# Substitutions in a nanobody against a bacterial intracellular protease/amidase

Target, intracellular protease/amidase: MAKNVLVPIADGSEDIETASIVDVLSRAGATVTVASVCALQITASNGLKLIADQLISECVNNSYDLIVLPGGMPGAEHLRDSKELVKMLKRQQEEGKLYAAICASPFVVLHHHGLLADRKATAYPGFAEQLENSDSIDSRVVVDKNCITSRGPGTAVEFALKLVEELYGEQKAKEIAEAMLVI

Starting nanobody, numbered sequentially along the chain: AVQLQASGGGFVQPGGSLRLSCAASGFKVRGFPSGWFRQAPGKEREFVSAIDGKDGTTYYADSVKGRFTISRDNSKNTVYLQMNSLRAEDTATYYCAASLGKYLLSRDDVSYWGQGTQVTVSS

Modelled complex:
Amino acid sequence: MAKNVLVPIADGSEDIETASIVDVLSRAGATVTVASVCALQITASNGLKLIADQLISECVNNSYDLIVLPGGMPGAEHLRDSKELVKMLKRQQEEGKLYAAICASPFVVLHHHGLLADRKATAYPGFAEQLENSDSIDSRVVVDKNCITSRGPGTAVEFALKLVEELYGEQKAKEIAEAMLVI
Amino acid sequence: AVQLQASGGGFVQPGGSLRLSCAASGFKVRGFPSGWFRQAPGKEREFVSAIDGKDGTTYYADSVKGRFTISRDNSKNTVYLQMNSLRAEDTATYYCAASLGKYLLSRDDVSYWGQGTQVTVSS
């Protein structure tokens, strides 16, 4: 059964993290929707031009097995401020479905909107120290119940592989990792 | 959630003093720049003062230098603006602000806005 994944993006979203998330989940066979909270075309934080599949407003009535947030600044702030995305994230947590964030977004988006209140998490240095639960802030990828967080561009591939593991199981994640020469 | 709660505004005569406070929750003022902006009726919100998160370096708009002093108490997670020698042109709504970047010098740097507190300077 195909898994549906939403990847919200904005002007200033992180280039490597966005590409890693989309690429790895697509290799696993997920249906990945890239949705902009801004215009359809955005400029990523380090200069890549990206064209989203849809605007976030067109996604509000859809259900997703995973919503996963890239970081980047000011990208994370734009994601934080999207009323549609925030509503979808709160519904995702309430329904016990997977939600995830990397880099700035665990603090800027998830913490800000109360989605880490009872969750262990990590984030990019500086942001990680702002989190209430500091026990896991040095871990490269943290899974706590239905919430997955990671640190930055250098952990993006292993973050995405952990998402594959949570969606499809360990064997699928291992197959993708071997094909990508991660192991 | 990150919240910045500004207080300490009021009515004061020219030459008087007020002290504004900005209490932060969900955000540690020690980690990132924070400061103050103000908006007079019919005008754009403008920078007043900021304090750097790391080393505590302070910055002031030219119009307030020598009259306003920004400070921070990390143990109370609070930023202060001491406003002395107040003038009628200081009348505005004052907003506490914080940045998740290196600097807080313009509205474009702001990541979090607090609610405003009114300062009125009049005879």

Nothing here is measured: all structures and effects on binding are computed predictions.

## Round 1: leucine 100 to lysine

Predicted affinity falls sharply. In the parent, the best design so far, CDR3 residue Leu100 rests against the target's Met73 and Phe127. With lysine, the model finds no reliable binding position, plausibly because burying a charge among these nonpolar side chains is costly.

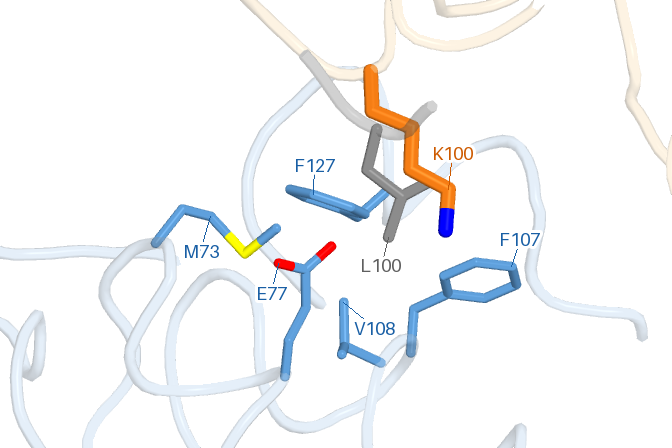
Leucine 100 to lysine, with the old side chain gray, the new one orange and target residues, including Met73 and Phe127, blue. The close-ups each come from a single predicted structure, whose polar contacts are dashed; the description keeps to bonds found in a majority of the models.

## Round 2: glycine 31 to arginine

The calculation strongly disfavors this substitution. Gly31 in CDR1 only grazes target Gln130, and the variant cannot be placed with confidence. Arginine may lack room, or the loop may need glycine's flexibility.

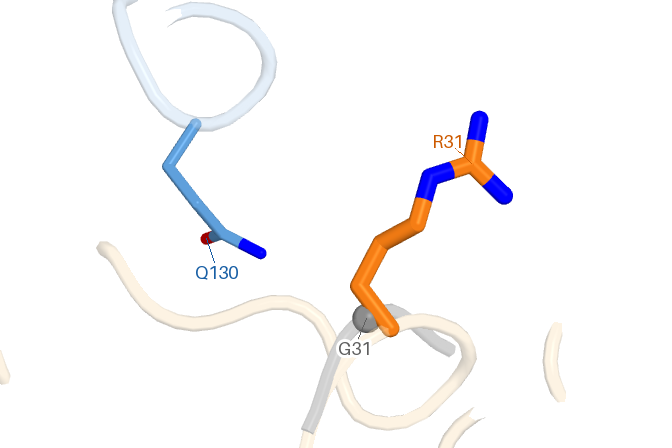
Glycine 31 to arginine near target Gln130, overlaid on the parent's pose.

## Round 3: phenylalanine 32 to isoleucine

The predicted effect is negative. Phe32 in CDR1 lies against target Gly126, Phe127 and Gln130, while the variant's placement is uncertain. Isoleucine is also hydrophobic, so the ring's flat shape probably matters.

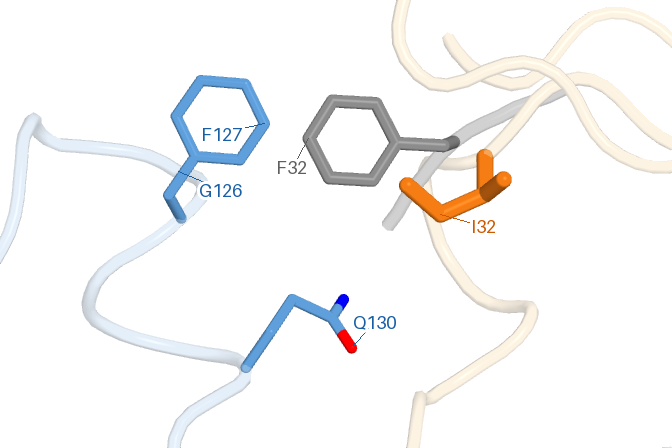
Phenylalanine 32 to isoleucine beside target Gly126, Phe127 and Gln130.

## Round 4: lysine 28 to leucine, phenylalanine 32 to tyrosine, serine 111 to arginine

By the model, this variant is much less likely to bind. The parent's Lys28, in CDR1, hydrogen-bonds to the backbone of target Glu129 and, through its own backbone, to Gln130. Ser111 in CDR3 hydrogen-bonds to target Glu77 and, through its backbone, to Arg80. Leucine has no polar tip, and arginine might repel Arg80, but no dependable complex emerges and the three effects cannot be separated.

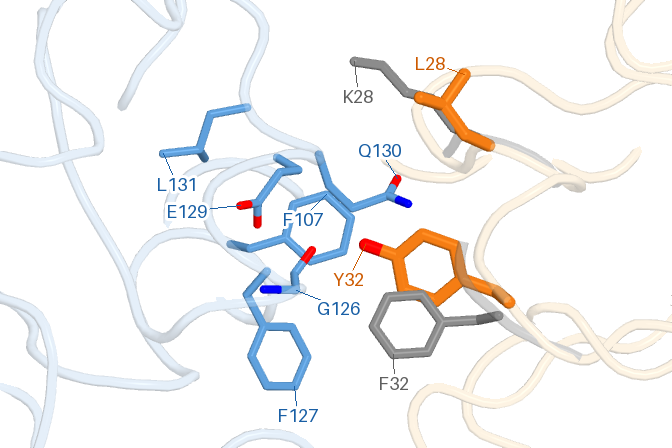
Phenylalanine 32 to tyrosine and lysine 28 to leucine near target Phe127, Glu129 and Gln130, overlaid on the parent's pose.

## Round 5: serine 111 to asparagine

Predicted affinity is essentially unchanged, and the parent stays. Asn111 keeps the hydrogen bond to target Glu77, although the backbone bond to Arg80 disappears, as does binder Leu100's contact with target Met73. A compact polar partner for Glu77 may be enough here.

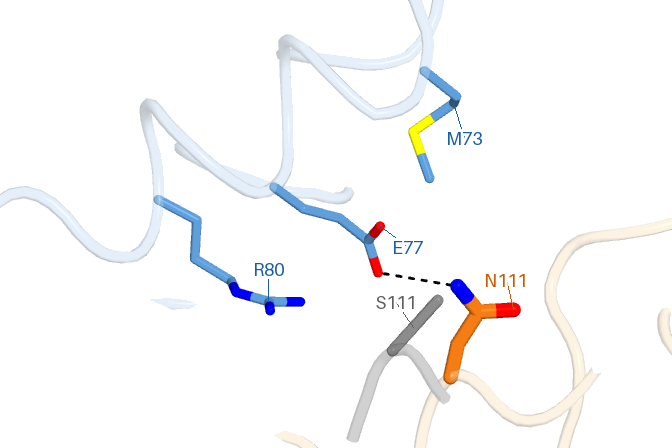
Serine 111 to asparagine beside target Met73, Glu77 and Arg80.

## Round 6: phenylalanine 27 to aspartate, serine 111 to arginine, tyrosine 112 to valine

Together these have a strongly negative predicted effect. In the parent, Phe27 of CDR1 brushes target Phe107 and Gln130, and Tyr112 of CDR3 leans on target Arg80 and His112. The variant, whose binding mode is unresolved, loses both rings and gains two charges; any of these changes could be responsible.

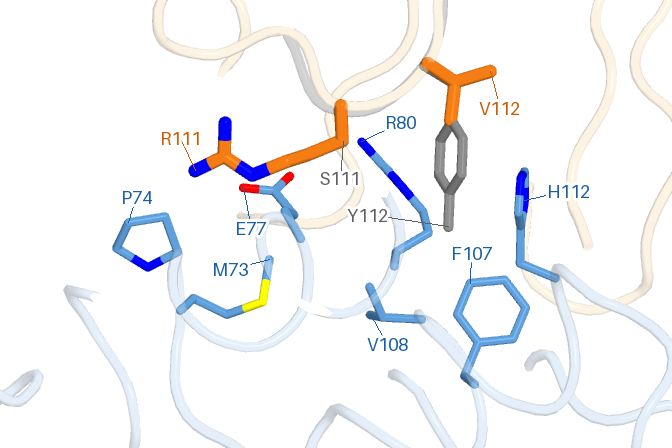
Serine 111 to arginine and tyrosine 112 to valine near target Glu77, Arg80 and His112, overlaid on the parent's pose.

## Round 7: tyrosine 112 to glutamate

Predicted affinity drops steeply, leaving no convincing complex. Although glutamate could in principle pair with target Arg80, the broad ring lying against Arg80 and His112 appears more valuable than a complementary charge.

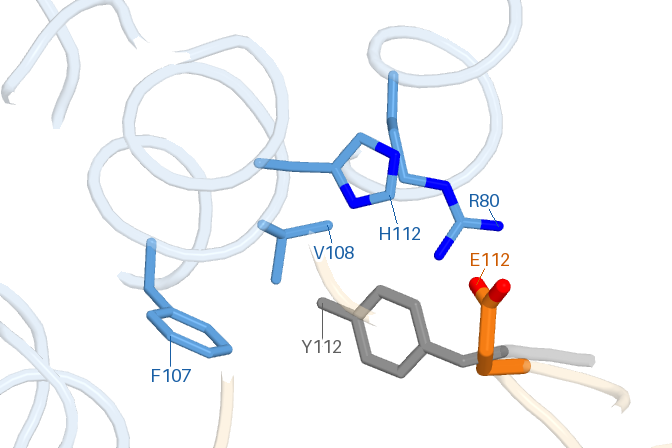
Tyrosine 112 to glutamate beside target Arg80 and His112.

## Round 8: glycine 26 to isoleucine, phenylalanine 27 to valine, phenylalanine 32 to tryptophan

This set is heavily disfavored by the calculation. The parent's Gly26 makes a backbone hydrogen bond to target His111; the variant's contacts cannot be trusted. Isoleucine might distort that backbone, or tryptophan might overfill the space beside target Phe127, but no substitution is isolated.

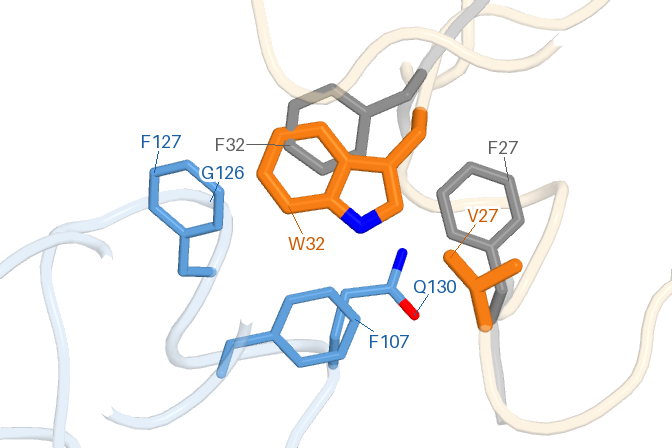
Phenylalanine 32 to tryptophan and phenylalanine 27 to valine near target Phe107, Phe127 and Gln130.

## Round 9: phenylalanine 27 to threonine, lysine 28 to asparagine, leucine 100 to valine

Binding becomes far less likely in the model, which settles on no clear arrangement. All three side chains shrink, so Asn28 may fall short of target Glu129, or Val100 of target Met73 and Phe127.

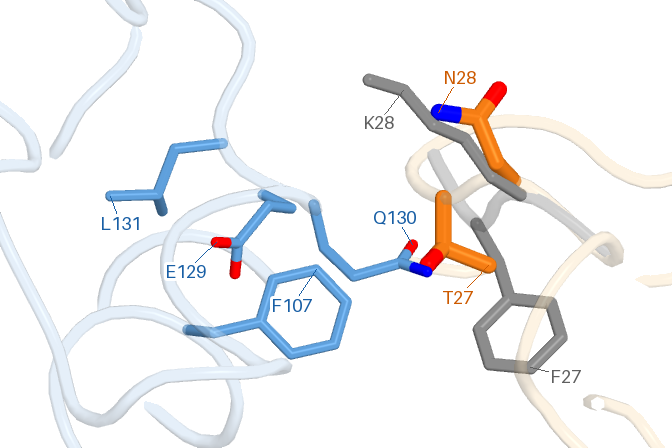
Lysine 28 to asparagine and phenylalanine 27 to threonine near target Phe107, Glu129 and Gln130, overlaid on the parent's pose.

## Round 10: glycine 26 to isoleucine, leucine 100 to tyrosine, tyrosine 112 to lysine

The predicted effect is large and negative. All three binder positions touch the target in the parent, and the variant has no credible fit. Lysine beside the target's positive Arg80 is one possible cause, and added bulk at the other two positions is another.

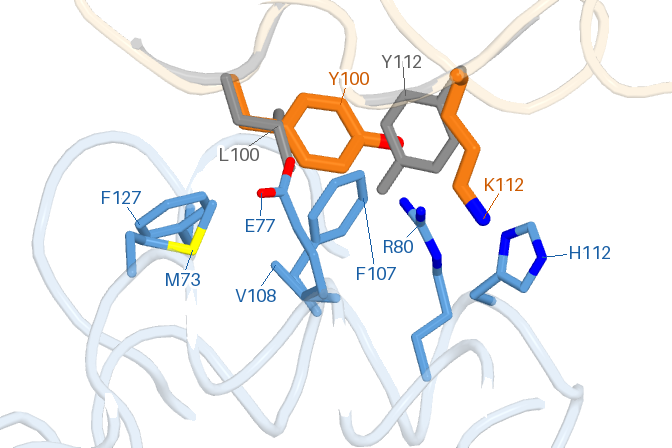
Leucine 100 to tyrosine and tyrosine 112 to lysine near target Met73, Arg80 and His112, overlaid on the parent's pose.

## Round 11: lysine 28 to arginine, phenylalanine 32 to leucine, leucine 100 to isoleucine

Predicted affinity falls a long way, and the nanobody's position becomes uncertain. Each substitution preserves charge or hydrophobicity, which suggests that the target surface around Met73, Phe127 and Gln130 also selects for shape.

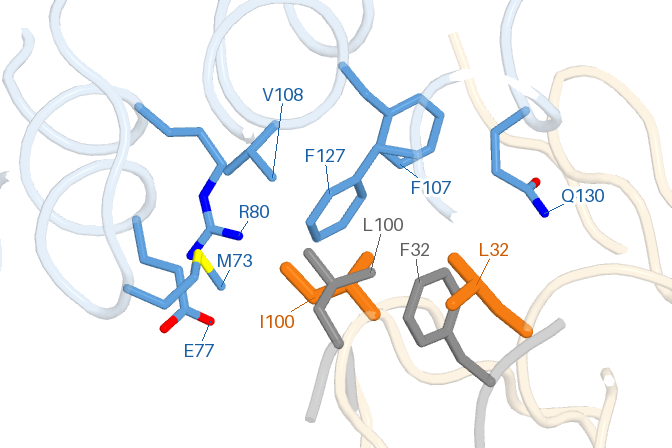
Leucine 100 to isoleucine and phenylalanine 32 to leucine beside target Met73, Phe127 and Gln130.

## Round 12: aspartate 52 to serine, glycine 101 to tyrosine, lysine 102 to aspartate

The calculation favors this variant, which becomes the parent. None of the original three residues holds a lasting contact with the target. Tyr101 in CDR3 now sits against target Met73 and Glu77 and hydrogen-bonds to Glu77, a mixed surface suited to a ring with a hydroxyl. Ser52 in CDR2 and Asp102 in CDR3 gain no stable contacts. Tyrosine offers the most visible explanation, but the gain belongs to the set.

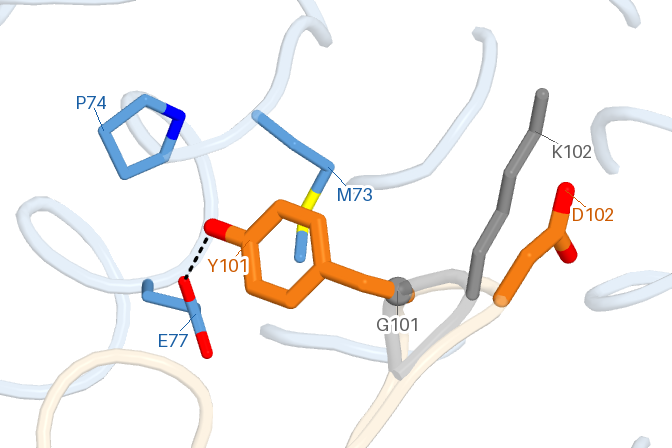
Glycine 101 to tyrosine and lysine 102 to aspartate, with target Met73, Pro74 and Glu77.

## Round 13: leucine 100 to threonine, tyrosine 101 to arginine, serine 111 to threonine

A large fall in predicted affinity follows. In this parent, Leu100 touches target Val108 as well as Met73 and Phe127. The variant cannot be reliably positioned, perhaps because Thr100 and Arg101 cover the nonpolar patch poorly, though Thr111 may contribute.

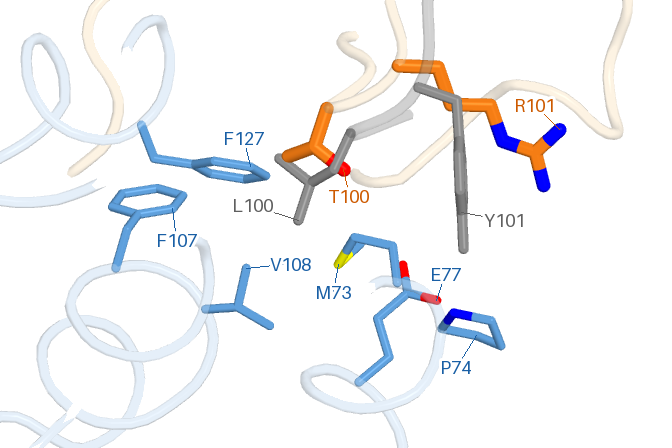
Leucine 100 to threonine and tyrosine 101 to arginine beside target Met73, Glu77 and Phe127.

## Round 14: leucine 100 to tryptophan

Tryptophan is strongly disfavored by the calculation, with no well-defined complex. It is probably too large for leucine's place among target Met73, Val108 and Phe127. Alongside the lysine result, this suggests that both size and nonpolar character matter.

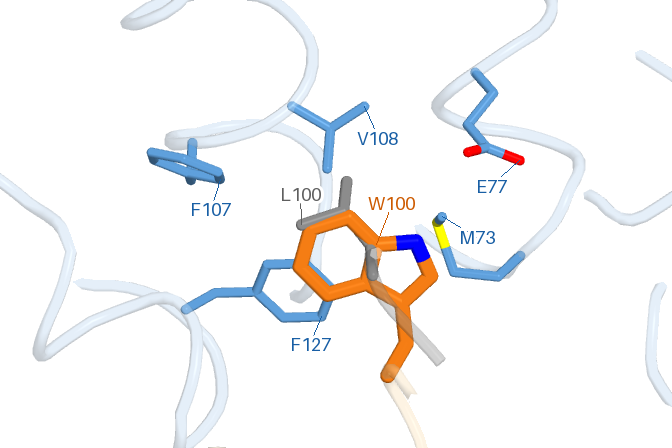
Leucine 100 to tryptophan beside target Met73, Val108 and Phe127.

## Round 15: glycine 26 to tyrosine, phenylalanine 27 to glutamine, glycine 31 to threonine

The model rates binding much less likely and leaves the new contacts undetermined. Replacing two glycines and a ring may reshape CDR1, disturbing its approach to target His111 and Gln130.

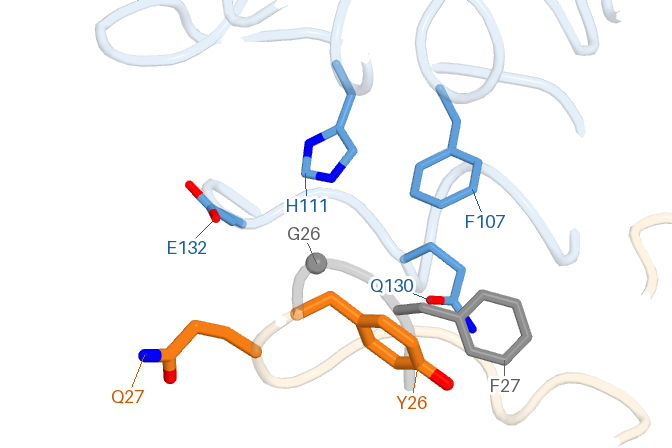
Glycine 26 to tyrosine and phenylalanine 27 to glutamine near target Phe107, His111 and Gln130, overlaid on the parent's pose.

## Round 16: arginine 30 to isoleucine, tyrosine 101 to leucine, arginine 107 to glutamate

Predicted affinity falls. Leu101 loses the tyrosine's packing against target Met73 and Glu77, along with its hydrogen bond, while binder positions 30 and 107 have no persistent contacts before or after. This fits a useful role for Tyr101 without isolating it.

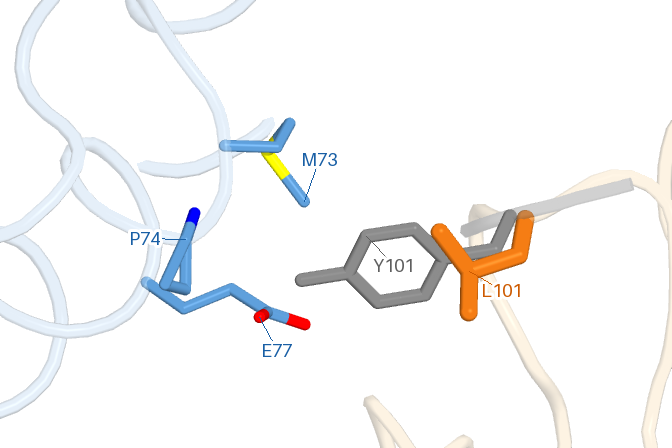
Tyrosine 101 to leucine near target Met73, Pro74 and Glu77.

## Round 17: arginine 30 to serine

The predicted effect is positive, and the substitution is kept. Neither side chain at this CDR1 position consistently touches the target, so the contacts do not explain the gain.

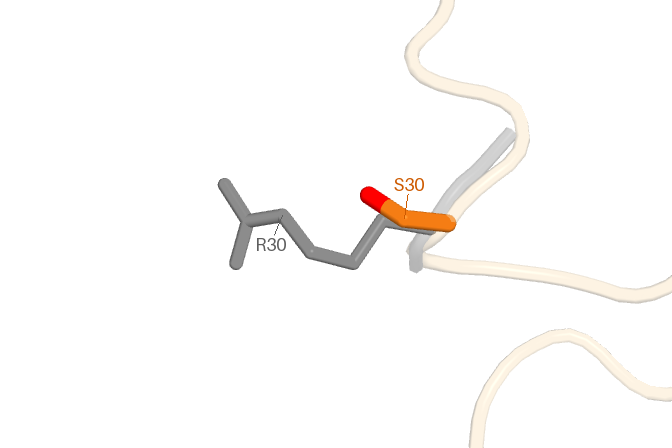
Arginine 30 to serine, with no target residue close enough to draw.

## The resulting design

The best design is the round 17 variant: AVQLQASGGGFVQPGGSLRLSCAASGFKVSGFPSGWFRQAPGKEREFVSAISGKDGTTYYADSVKGRFTISRDNSKNTVYLQMNSLRAEDTATYYCAASLYDYLLSRDDVSYWGQGTQVTVSS

It carries arginine 30 to serine, aspartate 52 to serine, glycine 101 to tyrosine and lysine 102 to aspartate. The calculation strongly favors it over the start, with moderate confidence in the modelled interface.

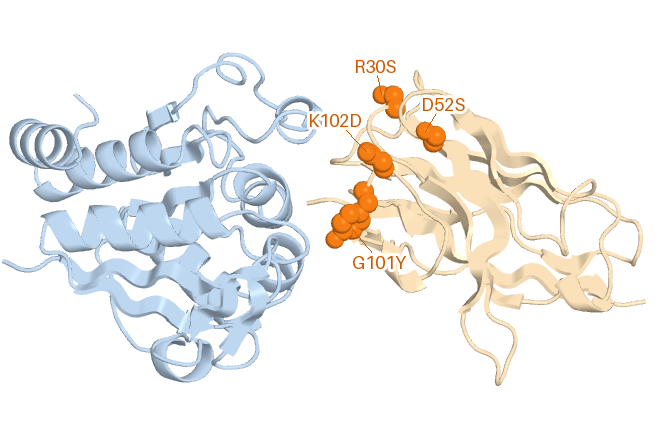
The final complex, with the target pale blue, the nanobody pale orange and the substituted side chains as orange spheres.

## What this target wants from a binder

In CDR3, the predictions favor a medium-sized nonpolar Leu100 against target Met73 and Phe127, and a Tyr101 that both packs and hydrogen-bonds at target Met73 and Glu77. They also favor a compact polar residue at 111, serine or asparagine, facing Glu77, and the ring of Tyr112 against target His112.

In CDR1, they favor Lys28 reaching target Glu129 and Gln130, and the flat ring of Phe32 against target Gly126, Phe127 and Gln130. Backbone hydrogen bonds from Gly26 and framework Val2 to target His111 and His112, respectively, complete the interface. Serine is preferred to arginine at binder position 30, for reasons that remain unclear.

The single substitutions argue against charge or great bulk at binder position 100, arginine at 31, isoleucine at 32 and glutamate at 112. Every variant that replaces several contacting residues at once is disfavored, even when the chemistry is conserved. The predicted gains come from keeping existing contacts and changing positions that had none.